# A Nanobody Against the Helices of a Prophage Protein

Let us begin with an asparagine. It sits on a helix of our target, a prophage protein from Enterobacteriaceae, and three side chains of the starting nanobody form hydrogen bonds to it. Nearby, hydrophobic residues lie between charged ones.

Here is the target: MCNKTTPDAAEEAMQILIRALVDVTHMVEIMERKSQSEHEKRKLKTIKIIAKNSLIKVTDILNEDIKRIREKICDA

And here is the starting nanobody: QVKLQESGGGLVQPGGSLRLSCASSVPVSKIFRTGWYRQAPGKQRELVAGILFRGFTNYADSVKGRFTISRDDAKNTVFLQMNSLTTEDTAVYYCNANLFINRRLYAYWGQGTQVTVSS

Predicted complex (target, then binder):
Amino acid sequence: MCNKTTPDAAEEAMQILIRALVDVTHMVEIMERKSQSEHEKRKLKTIKIIAKNSLIKVTDILNEDIKRIREKICDA
Amino acid sequence: QVKLQESGGGLVQPGGSLRLSCASSVPVSKIFRTGWYRQAPGKQRELVAGILFRGFTNYADSVKGRFTISRDDAKNTVFLQMNSLTTEDTAVYYCNANLFINRRLYAYWGQGTQVTVSS
Repeated sequence: MCNKTTPDAAEEAMQILIRALVDVTHMVEIMERKSQSEHEKRKLKTIKIIAKNSLIKVTDILNEDIKRIREKICDA
Repeated sequence: QVKLQESGGGLVQPGGSLRLSCASSVPVSKIFRTGWYRQAPGKQRELVAGILFRGFTNYADSVKGRFTISRDDAKNTVFLQMNSLTTEDTAVYYCNANLFINRRLYAYWGQGTQVTVSS
């Protein structure tokens, strides 16, 4: 049956993760722009790619209609 | 109130090409992510291609090398160039946009455009 989690809990977790990943991406871009070390810039670019790939995945889950999936589980 | 309008769908032969357009009522430069999804009869909607802010793109494995997503900020339009089409590409194609409003990400959808690849 439906658990105690409210219908919005999964979406709220996704929103928190999305905002955090956006903040990380922004911070990494600032650090990359200010860095004078090519080795450091390469590491920062890698972190940025990881964050952007994670943003794509979390956003796709949001777009797959979390409300519809949750309602199917809870109303069945 | 974001409005998305798809165009460019239609009937095409296998091996052919189509270019889909998605016109946005808001500047695409303000949109966090735009993308194309498709849904074939009896199947779940699936991501085809997306473009994250600042131009980071992603594609479904089944369309890599054949499809290209792009955007034109001056025209407020997102495009999907579809080449080397097969019958497996037959679906309704939906334009999607994710936009932050007050730090919360929302999803908006167009009404869809039919693509039919007939053999």

Every structure here is computed, and every effect rests on how a prediction rates the interface, so nothing is measured. Numbering runs sequentially along each chain, without an antibody scheme.

That asparagine is target Asn63, and its binder partners are Tyr37, Asn96 and Asn98. The binder's CDR2 loop lies against target Lys52 to Ile56, while CDR3 reaches the stretch from target Glu11 to Val22. Mutations are always in the binder, and each design is built on the running best.

## CDR2 and its neighboring loops

We first change Arg54 to Tyr, Phe56 to Ile and Phe100 to Ile. Arg54 forms a salt bridge with target Glu29, Phe56 lies against target Lys52, Asn53 and Ile56, and Phe100 covers target Ile18 and Val22. The variant is expected to fall far short of the running best in binding. No reliable pose emerges. Giving up two aromatic rings may remove too much contact surface.

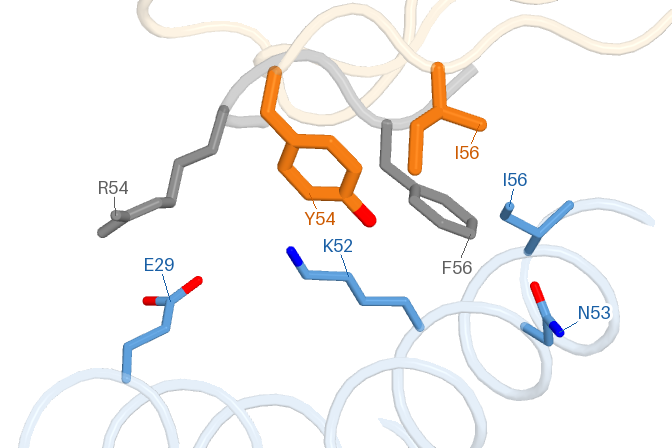
Phe56 to Ile and Arg54 to Tyr near target Glu29, Lys52, Asn53 and Ile56, with old side chains gray, new ones orange and target residues blue. Each close-up shows one of several predicted models, with close polar atoms joined by dashes; a bond that most other predictions lack is treated as absent in the text.

Next come Thr34 to Ile, at a position with no steady target contact, and Arg54 to Leu, at the salt bridge. We examine binding, and the predicted result is a loss relative to the running best. The pose is again uncertain. Leucine cannot pair with a glutamate, but we cannot tell whether that is the cause.

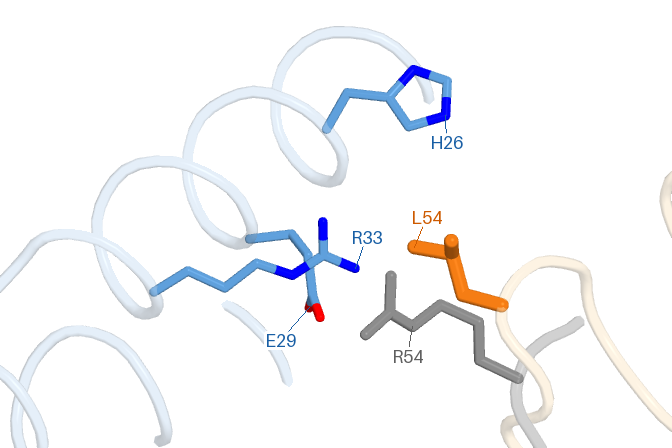
Arg54 to Leu beside target His26, Glu29 and Arg33.

Now the binder is changed by Arg33 to Tyr and Leu105 to Asp. Arg33 rests on target Thr59. Leu105 meets target Ile18 and Leu62, and makes a backbone hydrogen bond with target Gln15. What follows is a severe impairment of predicted binding, with no dependable pose. A carboxylate pressed against hydrophobic residues is a plausible culprit, since it gives up water and finds no partner.

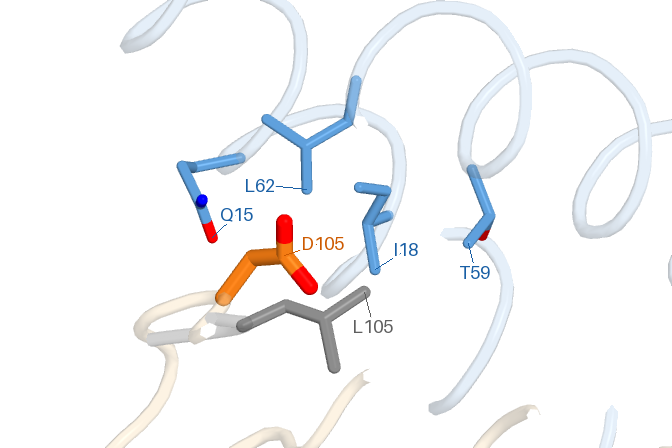
Leu105 to Asp, laid onto the earlier pose, with target Gln15, Ile18, Thr59 and Leu62.

Here is the binder carrying Phe53 to Ser and Thr57 to Glu. Phe53 only grazes target Thr25, and Thr57 has no lasting contact. This design outperforms the running best in predicted binding, so both mutations carry forward. Neither new residue steadily touches the target, but binder Tyr37 gains target Glu64 and binder Leu52 gains target Ile56. The effect may be indirect, through how CDR2 settles.

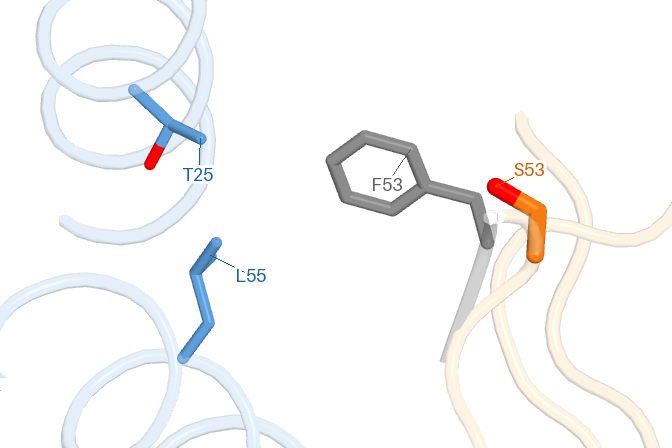
Phe53 to Ser near target Thr25 and Leu55.

## Contacts along both helices

Take Leu52 to Asn with Arg103 to Tyr. Leu52 sits against target Lys52 and Ile56. Arg103 lies along target Arg19, despite their like charges, and shares a backbone hydrogen bond with it. Given these mutations, binding is expected to be much weaker than the running best's. The binder cannot be placed with confidence. A polar amide may be a poor substitute for leucine against hydrophobic surface.

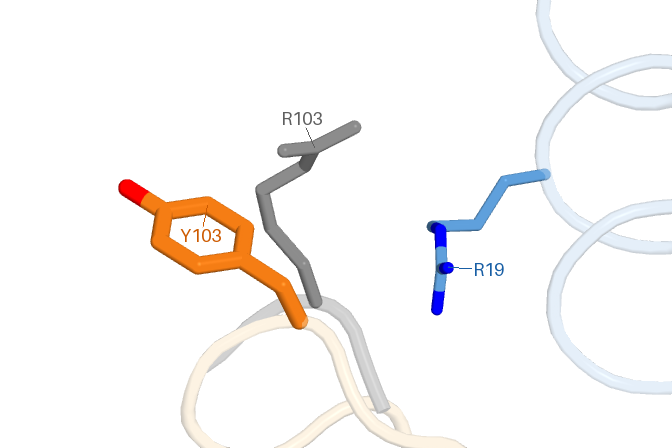
Arg103 to Tyr, laid onto the earlier pose, beside target Arg19.

Arg103 to Tyr is now paired with Asn58 to Val, which replaces a contact with target Ile56. The computed result for binding is a large loss, and no convincing pose appears. The shared tyrosine draws suspicion, though it is never tested alone. Removing an apparent charge repulsion does not guarantee a better prediction.

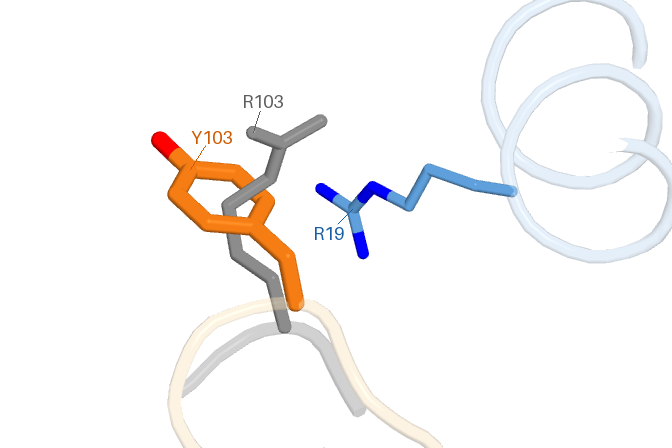
Arg103 to Tyr next to target Arg19.

We change Arg33 to Gly, Phe56 to Tyr and Asn98 to Gly. Arg33 and Asn98 both touch target Thr59, Asn98 also bonds to target Asn63, and Phe56 now spans target Ile49, Lys52, Asn53 and Ile56. Predicted binding is heavily impaired, and the pose is unresolved. Two glycines probably strip too much from the center of the interface.

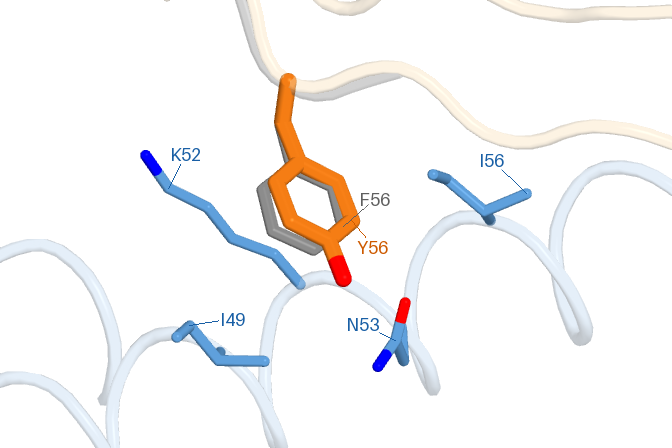
Phe56 to Tyr, laid onto the earlier pose, with target Ile49, Lys52, Asn53 and Ile56.

This design carries Phe56 to Ser, at that same broad contact, and Ala107 to Asn, where the alanine just brushes target Asn63. It underperforms the running best in modelled binding. Asn107 adds a hydrogen bond to target Asn63, but Ser56 holds nothing steadily, and binder Phe32, Arg33 and Leu47 each lose a contact. One new bond apparently cannot repay the lost packing.

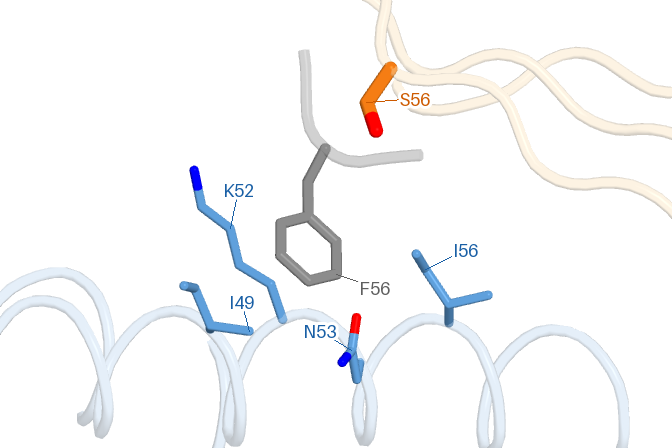
Phe56 to Ser near target Ile49, Lys52, Asn53 and Ile56.

Consider Arg33 to Asp, Leu52 to Thr and Arg104 to Ile. The first two positions contact target Thr59, Lys52 and Ile56 between them. Arg104 forms salt bridges with target Glu11 and Glu12 and rests on target Gln15. The variant is expected to bind far less well than the running best. No pose is trustworthy. Isoleucine cannot answer the two glutamates, and Asp33 may bring unwelcome charge near target Asp60.

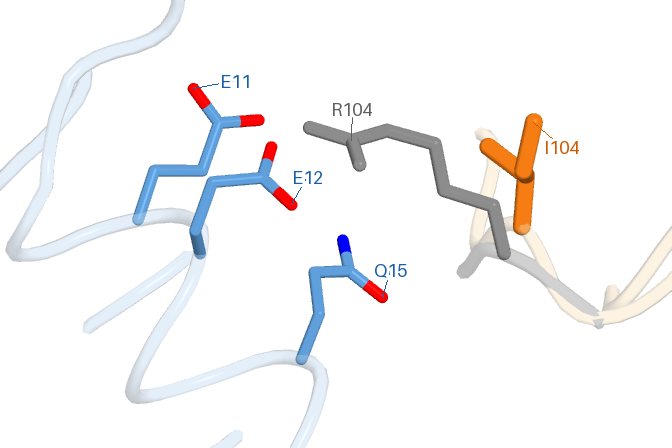
Arg104 to Ile, laid onto the earlier pose, with target Glu11, Glu12 and Gln15.

Then we try Arg33 to Asn, Asn58 to Asp and Asn96 to Leu. The old residues meet target Thr59, Ile56 and Asn63 respectively, the last through a hydrogen bond. For binding, the prediction is a steep loss, without a credible pose. Leucine's side chain cannot make that bond, which is one possible reason among three mutations.

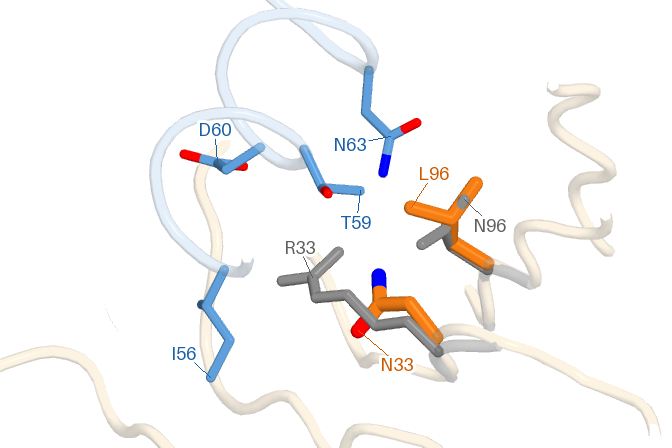
Arg33 to Asn and Asn96 to Leu, laid onto the earlier pose, with target Ile56, Thr59, Asp60 and Asn63.

## The surface around target Ile56 and Thr59

The binder is changed by Leu52 to Trp, Phe56 to Tyr and Leu105 to Phe. The first two cover the region from target Ile49 to Ile56, while Leu105 contacts target Gln15, Ile18 and Leu62. What follows is impairment of predicted binding. Trp52 reaches target Leu55, Ile56 and Thr59, and Phe105 adds target Thr59, but Tyr56 keeps only target Lys52. Binder Tyr37, Leu47 and Asn98 also lose contacts. Three larger side chains together may unseat their neighbors.

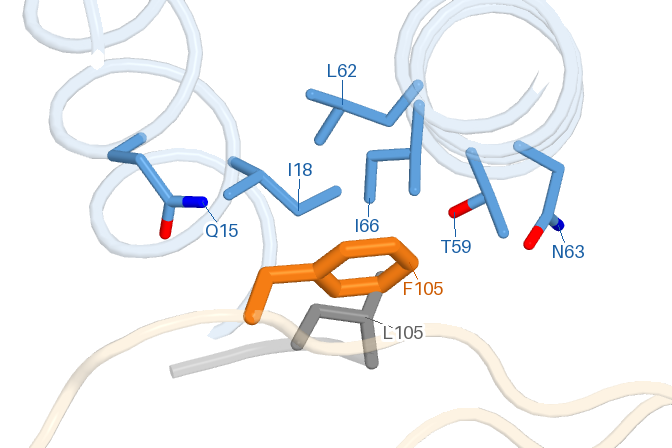
Leu105 to Phe with target Gln15, Ile18, Thr59, Leu62, Asn63 and Ile66.

Here we have Leu52 to Ile and Phe56 to Met, on that same surface, plus Arg103 to Ile, at the contact with target Arg19. The design is predicted to underperform the running best. Ile52 and Met56 both lose target Ile56, and Ile103 only skims target Gln15 and Arg19, without the backbone bond. Shape seems to matter as well as hydrophobicity.

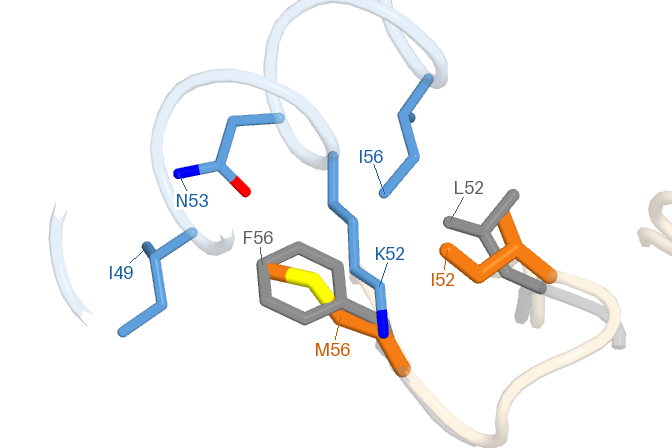
Phe56 to Met and Leu52 to Ile near target Ile49, Lys52, Asn53 and Ile56.

Now take Val28 to Ile, Thr34 to Ile and Leu52 to Trp. Of the old residues, only Leu52 has steady contacts, with target Lys52 and Ile56. This variant is expected to surpass the running best in binding, and all three mutations stay. Trp52 covers target Leu55, Ile56 and Thr59, and binder Arg54 gains a hydrogen bond to target His26, although binder Arg33, Phe56 and Asn98 each shed a contact. The broad indole may suit this patch, or the two isoleucines may help from behind the interface.

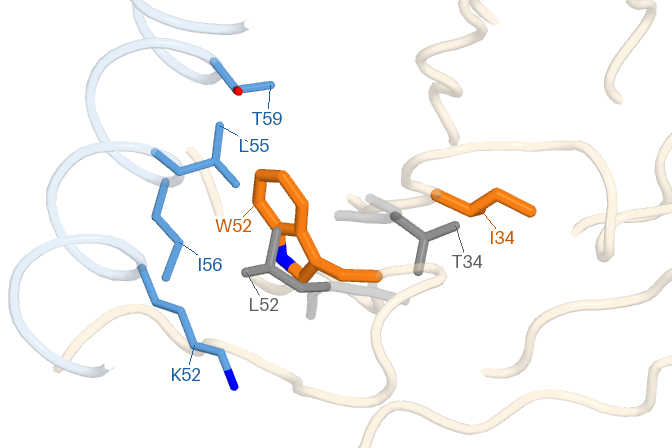
Leu52 to Trp and Thr34 to Ile, with target Lys52, Leu55, Ile56 and Thr59.

Next are Ile28 to Val, Trp52 to Leu and Glu57 to Thr. Trp52 holds the patch just described, while the other two have no steady contact. The computed result is a loss in binding relative to the running best. Leu52 returns to target Lys52 and Ile56, Thr57 grazes target Ile56, and binder Tyr37 and Trp109 lose packing against target Asn63. Other contacts appear, including a salt bridge from binder Arg45 to target Glu64, so the contacts give no clear explanation.

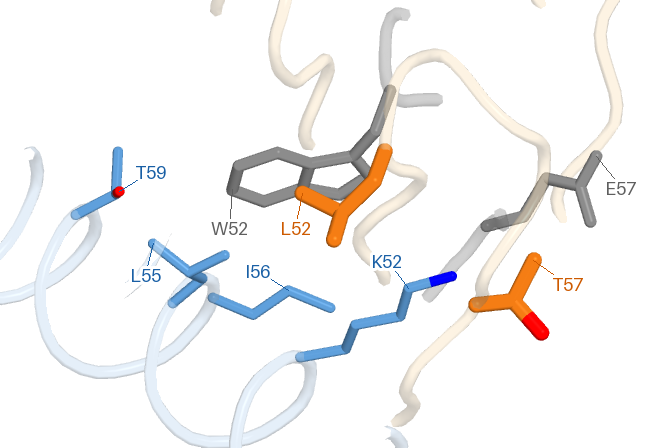
Trp52 to Leu and Glu57 to Thr, with target Lys52, Leu55, Ile56 and Thr59.

We change Phe32 to Ile, Arg54 to Ala and Asn98 to Tyr. Phe32 lies on target Val22 and Leu55, Arg54 engages target His26 and Glu29, and Asn98 bonds to target Asn63. Predicted binding is badly impaired, leaving no reliable pose. Isoleucine may not bridge the two helices as phenylalanine does, and tyrosine may crowd the asparagine network.

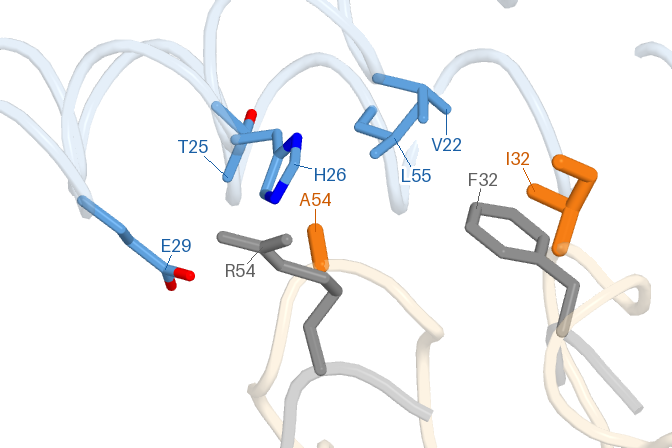
Arg54 to Ala and Phe32 to Ile, with target Val22, Thr25, His26, Glu29 and Leu55.

This binder carries Arg33 to Phe, Trp52 to Leu and Arg54 to Gly. Arg33 by now only brushes target Thr59 and Asn63, Trp52 covers target Leu55, Ile56 and Thr59, and Arg54 holds target His26 and Glu29. It outperforms the running best in predicted binding and takes its place. Phe33 settles on target Ile56 and Thr59, Leu52 meets target Lys52, Leu55 and Ile56, and binder Asn58 gains a hydrogen bond to target Asn53. The new ring plausibly takes over the tryptophan's job. Gly54 makes no steady contact, so the salt bridge is dispensable here.

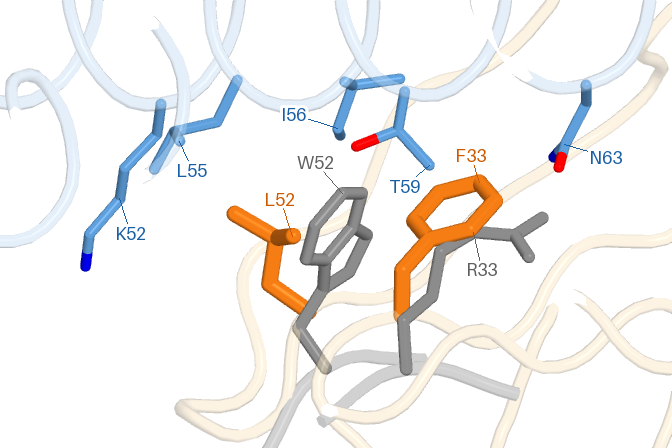
Trp52 to Leu and Arg33 to Phe, with target Lys52, Leu55, Ile56, Thr59 and Asn63.

Take Phe33 to Arg, Asn58 to Leu and Arg103 to Trp. Phe33 covers target Ile56 and Thr59, Asn58 bonds to target Asn53 and touches target Ile56, and Arg103 lies along target Arg19. The variant is expected to fall well below the running best in binding. Arg33 keeps only target Thr59, and Leu58 packs without the hydrogen bond, while Trp103 preserves the contacts with target Arg19. The losses at positions 33 and 58 offer a likely explanation, though tryptophan is not cleared.

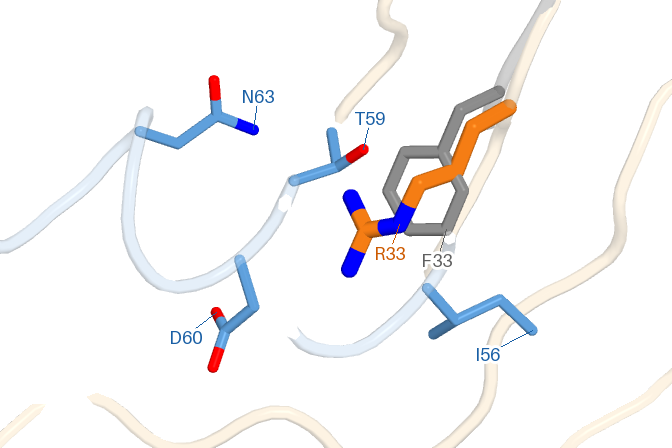
Phe33 to Arg with target Ile56, Thr59, Asp60 and Asn63.

## What this target asks of a binder

The best design overall carries Ile28, Phe33, Ile34, Ser53, Gly54 and Glu57. It is predicted to bind far better than the start, with moderate confidence in its interface.

Its sequence is: QVKLQESGGGLVQPGGSLRLSCASSVPISKIFFIGWYRQAPGKQRELVAGILSGGFENYADSVKGRFTISRDDAKNTVFLQMNSLTTEDTAVYYCNANLFINRRLYAYWGQGTQVTVSS

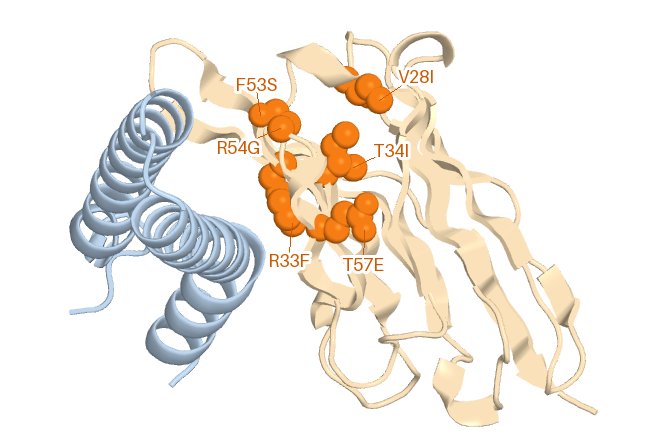
The whole final complex, with the target pale blue, the binder pale orange and side chains that differ from the start as orange spheres.

The predictions favor well-fitted hydrophobic cover from target Ile49 to Thr59: phenylalanine at binder positions 32, 33 and 56, and leucine at 52, where tryptophan also serves in one setting. Around that core they favor polar partners, with binder Asn58 bonding to target Asn53, and binder Tyr37, Asn96 and Asn98 to target Asn63. On the other helix, they favor binder Phe100 and Leu105 over target Ile18, Arg103 along target Arg19, and the positive charge of Arg104 beside target Glu11 and Glu12. Binder positions 53 and 54 can be small.

They disfavor small polar or charged replacements at binder positions 52, 56 and 105, loss of the asparagine hydrogen bonds, and replacement of Arg103 merely because its neighbor shares its charge. Every design changes several residues at once, so these preferences remain inferences from combinations.